Tuning a nanobody against a Neisseria Arm DNA-binding domain-containing protein

Target sequence: MKLNERQIKNAIPSEKPFKLNDGKGLYLYINRNGGKLWRFDFSYNGKRKTLSIGKYPTVSLVEARQAAENARCLLVSPPYFYTTICI

Starting nanobody sequence: QVQLQESGGGLVQAGGSLRLSCAVSGSGSHIIKIDWYRQAPGKQRELVASLFLNVIIRYADSVKGRFTITRDNAKNTVYLQMNSLKPEDTAVYYCHALAVDLYADDFEKDYWGQGTQVTVSS

The target was an Arm DNA-binding domain-containing protein from Neisseria, or possibly one domain of it. The site combined target strand residues such as F42, Y44 and K49 to I53, a helical face from E63 to L75, and loops carrying T58, V59 and P79. Residues are numbered sequentially along each chain, without an antibody numbering scheme. All structures and binding effects were computed, and none was measured at the bench.

The first mutant was Y103D, in the binder's CDR3 loop, where the tyrosine lay against target Y44 and hydrogen-bonded to it. According to the prediction, it bound better than the starting design. Aspartate kept both interactions, while binder S27 lost its packing against target Y80. These contacts did not explain the gain, but suggested that the ring was dispensable. This mutant became the current lead.

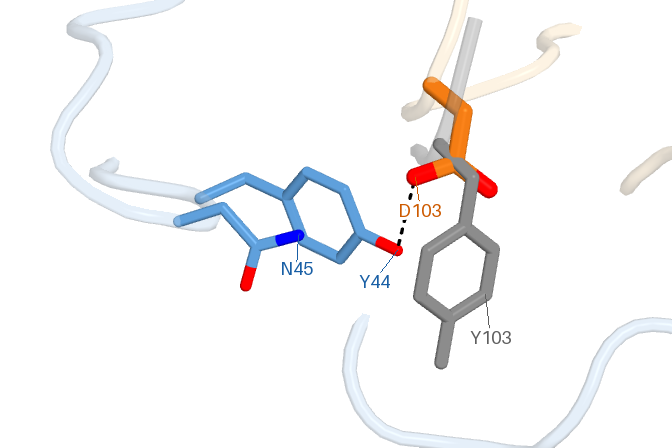
Y103D beside target Y44 and N45, with the old side chain gray, the new one orange and target residues blue. Each close-up shows one of several predicted models, with close polar atoms joined by dashes; only those that persist from model to model count as bonds in the text.

F52M replaced a CDR2 phenylalanine that rested on target I53. The mutant was expected to keep the affinity of the current lead. Methionine also met I53, and binder I32 and I56 picked up target L51 and A67, respectively. Either hydrophobic side chain seemed adequate, and the lead stayed unchanged.

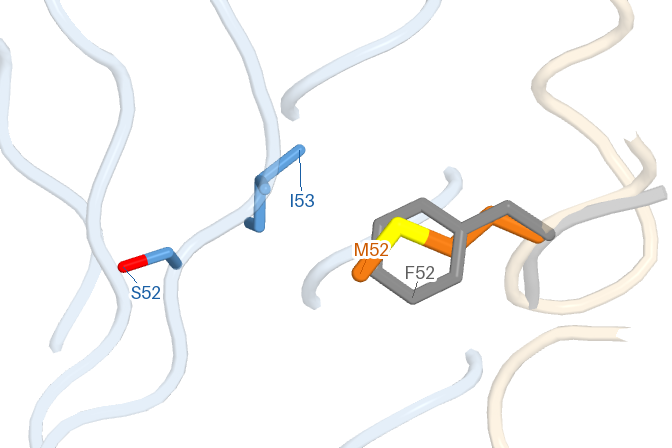
F52M with target S52 and I53.

In CDR1, G28F put a ring on a glycine that only grazed target P79. This binder matched the current lead in modelled binding and was set aside. Phenylalanine also just brushed P79, so its bulk apparently found little to cover.

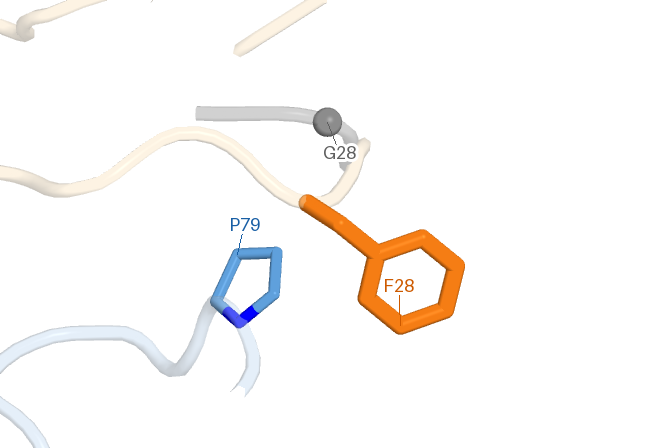
G28F with target P79.

S27D changed the neighbouring serine, which was in marginal contact with target Y80. Predicted engagement remained steady. Aspartate had no lasting contact with the target, suggesting that little depended on this position. The swap was dropped.

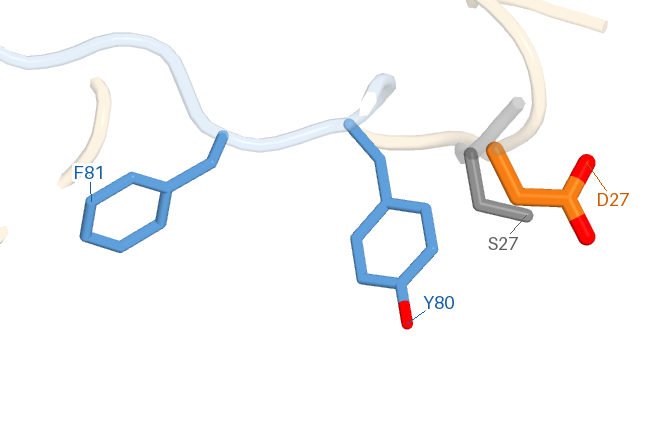
S27D with target Y80 and F81.

D103E lengthened the CDR3 acid that met target Y44 by one carbon. Computed binding was on par with that of the current lead. Glutamate preserved the hydrogen bond and packing, so Y44 seemed to accept either reach. The lead kept aspartate.

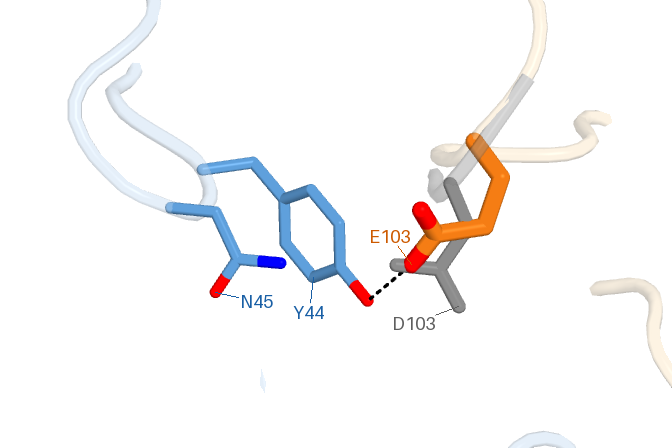
D103E with target Y44 and N45.

G26F replaced a CDR1 glycine that skimmed target Y80. The mutant was predicted to bind no differently from the current lead, and was not kept. The ring found no stable partner. Binder H30 lost its hydrogen bond to the backbone of target S77 but reached Y82, while binder I56 and R58 settled against target A67 and T58. These shifts may have offset one another.

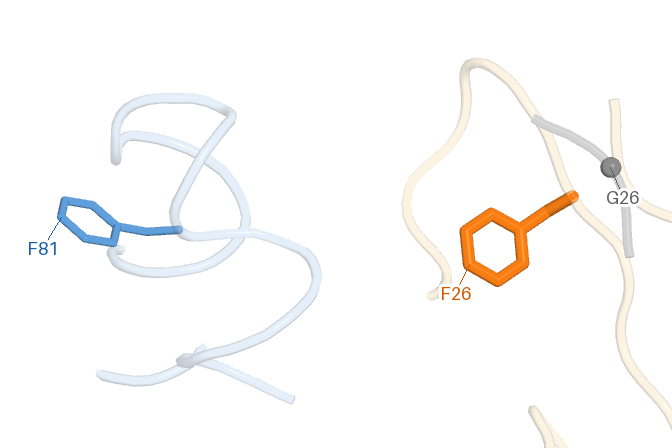
G26F with target F81.

I56D put an acid in CDR2, where isoleucine had leaned on target V59. The mutant was expected to lose a great deal of affinity, and the current lead stood. Aspartate sat near the negatively charged target E63, and binder V55 lost its contact with target A67. Trading a hydrophobic contact for charge repulsion was the likely cause.

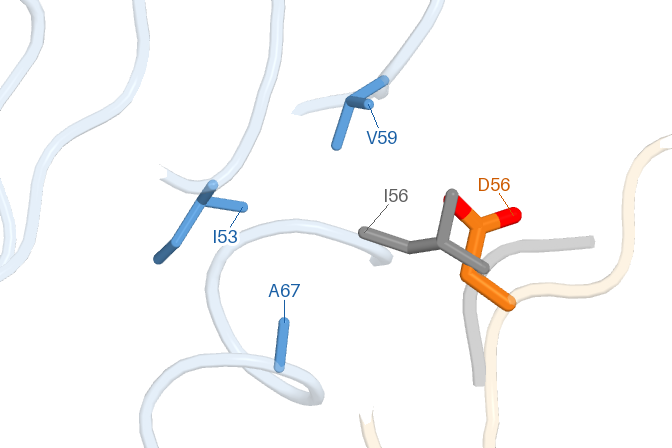
I56D with target I53, V59 and A67.

S27M returned to the CDR1 serine at the fringe of target Y80. This binder roughly equalled the current lead in predicted binding and was left behind. Methionine did lie against Y80, a reminder that an added contact need not bring a benefit.

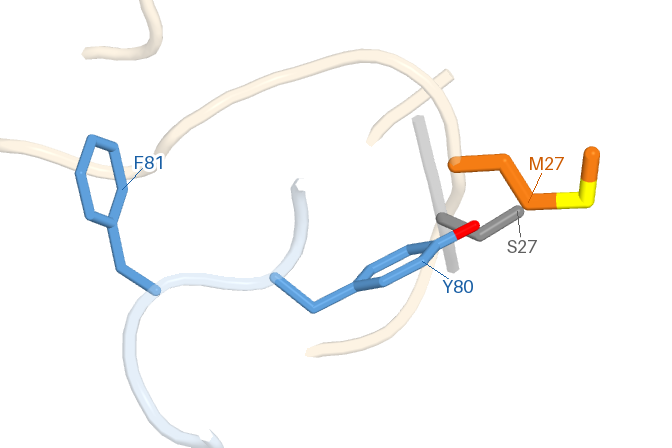
S27M with target Y80 and F81.

R58I/V100D altered two residues with only light contacts in the current lead: the CDR2 arginine by target T58 and V59, and the CDR3 valine by target L75. Modelled engagement faded sharply, and the pair was discarded. The binder could not be placed reliably, so there were no new contacts to read. A charge beside the nonpolar target L75 may have been costly, but neither swap was tested alone.

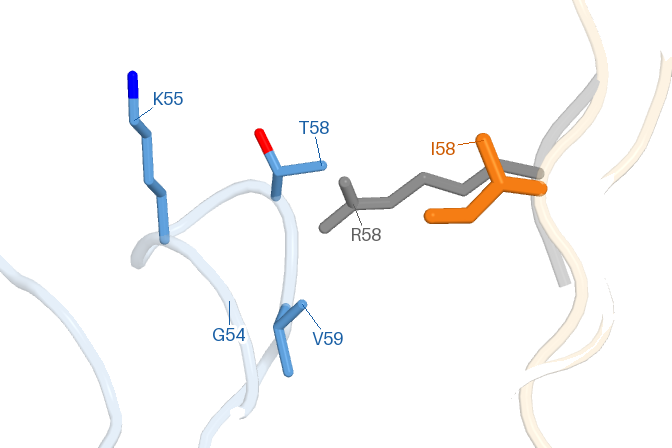
R58I laid onto the earlier design's pose, with target G54, K55, T58 and V59.

F52M/F107W combined the earlier swap beside target I53 with a larger ring in CDR3, where phenylalanine had rested on target K49. Predicted binding was better than that of the current lead. Methionine held on to I53, tryptophan spread across target F42, K49 and T50, and binder I32 reached target L51. Since F52M alone had been neutral, the tryptophan's broader coverage of the strands probably supplied the gain, though the two may have cooperated. Both swaps joined Y103D in the current lead.

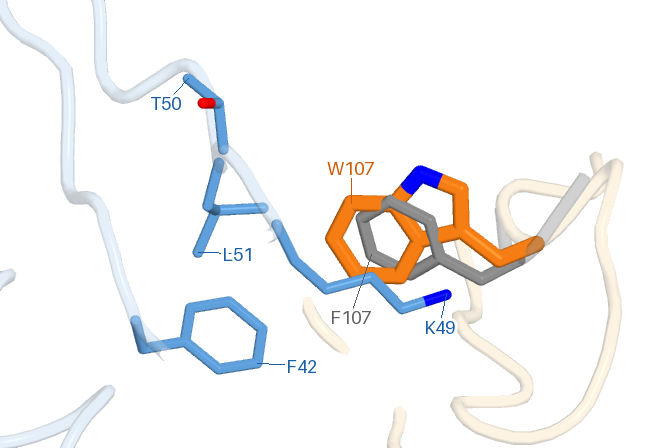
F107W with target F42, K49, T50 and L51.

G28P/L53P introduced prolines into CDR1 and CDR2. The glycine had hardly met target P79, whereas the leucine lay on target A67 and A71 and hydrogen-bonded through its backbone to target N70. According to the prediction, the mutant bound far worse than the current lead, which was retained. No trustworthy arrangement of the complex emerged. Proline restricts the backbone and lacks an amide hydrogen, so L53P could have disrupted the fit against the helix, although G28P may share the blame.

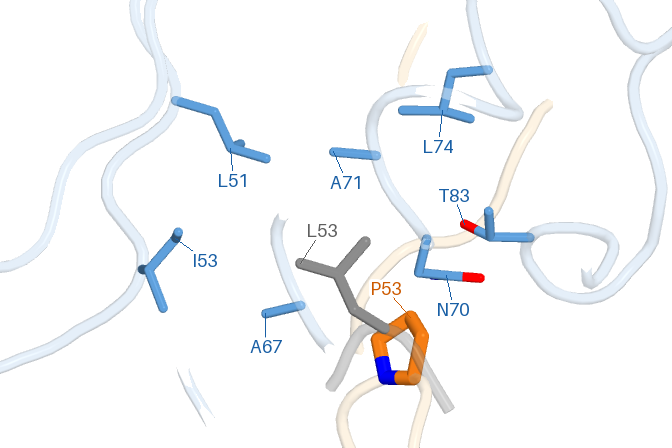
L53P with target L51, I53, A67, N70, A71, L74 and T83.

G28F/I56E changed the same glycine near target P79, along with the CDR2 isoleucine that now touched target V59 and A67. Expected affinity fell far below that of the current lead, and neither swap was kept. Phenylalanine only brushed target P79 and Y80, and glutamate grazed target E63. Binder M52, V55 and I57 gained contacts, but binder H30 and R58 lost their hydrogen bonds to the backbone of target L74 and T58. G28F had been neutral on an earlier lead, so the likelier cause was again an acid at binder position 56.

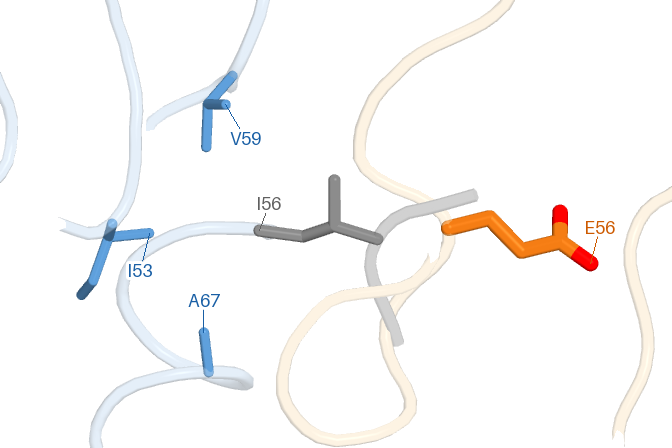
I56E with target I53, V59 and A67.

R58W removed the CDR2 arginine, which in this lead formed a salt bridge with target E63 and a hydrogen bond to the backbone of target T58. The mutant matched the current lead in computed binding and was not adopted. Tryptophan only skimmed T58, so those polar interactions appeared replaceable. This hinted that V100D had been the more damaging half of R58I/V100D, though isoleucine need not behave like tryptophan.

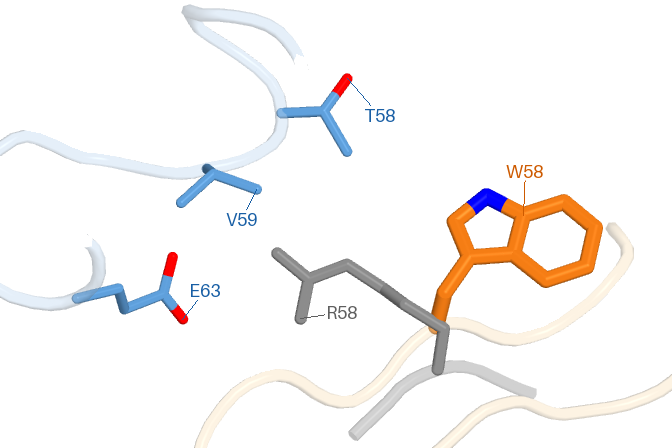
R58W with target T58, V59 and E63.

N54M/W107A replaced a CDR2 asparagine lying against target I87 and the CDR3 tryptophan covering target F42, K49 and T50. Predicted engagement weakened, so the current lead remained. Alanine made no steady contact, and binder I32 let go of target L51. Methionine met target N70, binder L53 reached target L51, and the backbone of binder A104 hydrogen-bonded to target K49. Loss of the large ring plausibly outweighed these additions, but the two swaps were not separated.

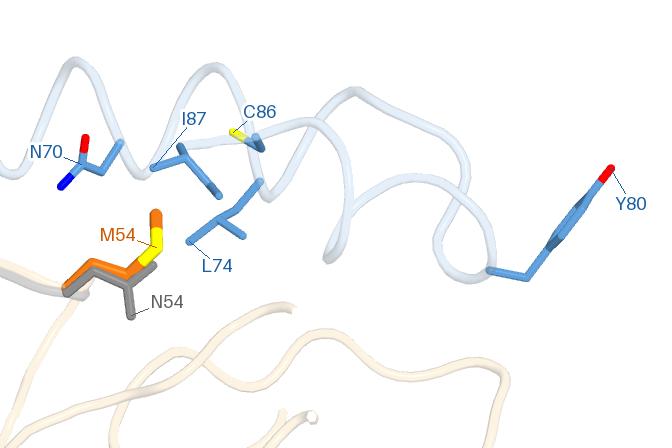
N54M with target N70, L74, Y80, C86 and I87.

G26N added a polar side chain to a CDR1 glycine that by now had no consistent target contact. Modelled binding was level with that of the current lead. Asparagine reached target Y80 only faintly, probably too little to matter, and glycine stayed.

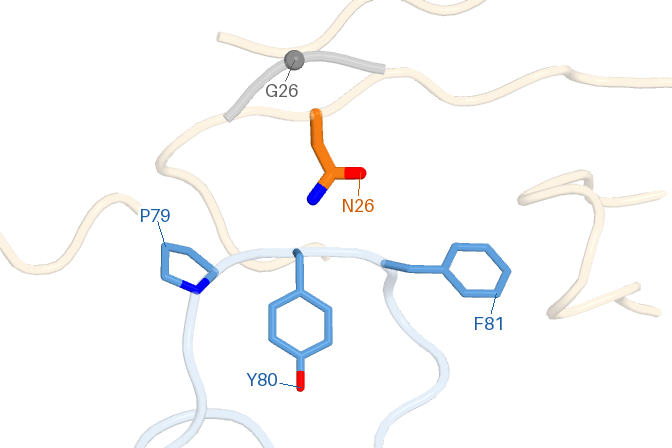
G26N with target P79, Y80 and F81.

G26L placed a hydrophobic side chain at the same unengaged position. The prediction showed no real difference from the current lead, which again stayed. Like phenylalanine before it, leucine found no stable partner, consistent with a position outside the working interface.

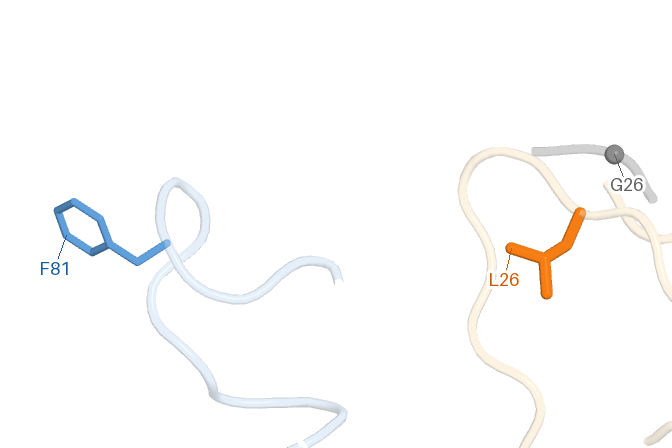
G26L with target F81.

L98F enlarged a CDR3 leucine that had no regular contact with the target. The mutant was expected to gain affinity over the current lead, and replaced it. Phenylalanine only lightly touched target L51, while binder L53 gained packing against target N70. The ring may have helped to seat the neighbouring loops, but such modest contact changes did not fully explain the result.

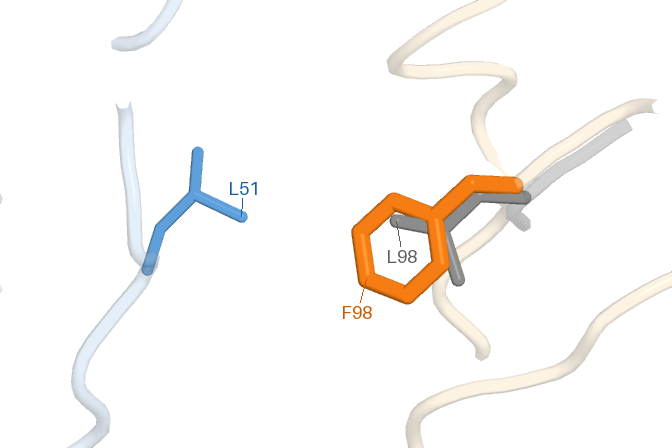
L98F with target L51.

The best design overall therefore carried F52M/L98F/Y103D/F107W. It was predicted to bind far better than the starting nanobody, with a confidently modelled interface.

Final sequence: QVQLQESGGGLVQAGGSLRLSCAVSGSGSHIIKIDWYRQAPGKQRELVASLMLNVIIRYADSVKGRFTITRDNAKNTVYLQMNSLKPEDTAVYYCHAFAVDLDADDWEKDYWGQGTQVTVSS

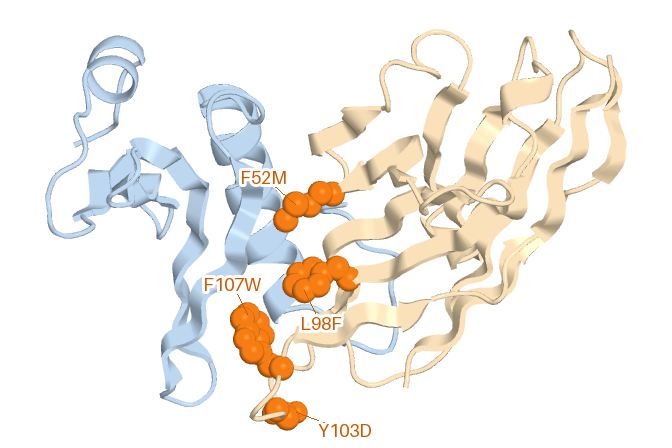
The whole final complex, with the target pale blue, the binder pale orange and side chains that differ from the start as orange spheres.

The predictions favored a largely hydrophobic binder surface spanning the target's strands and helix. In CDR3, they favored a large aromatic at 107 over target F42, K49 and T50, phenylalanine at 98 near target L51, and aspartate or glutamate at 103 to hydrogen-bond with target Y44. In CDR2, they favored a hydrophobic residue at 56 against target V59 and A67, methionine or phenylalanine at 52, and probably the retention of leucine at 53, with its backbone hydrogen bond to target N70. Binder H30, I32, V55 and L102 also formed part of the final interface, but were never varied.

The clearest thing to avoid in these models was an acid at binder position 56, near target E63. Proline at binder position 53, an acid at 100 and alanine at 107 were also suspect, though each appeared only in a double mutant. Single swaps at binder positions 26 to 28 and tryptophan at 58 were tolerated, but offered no predicted gain.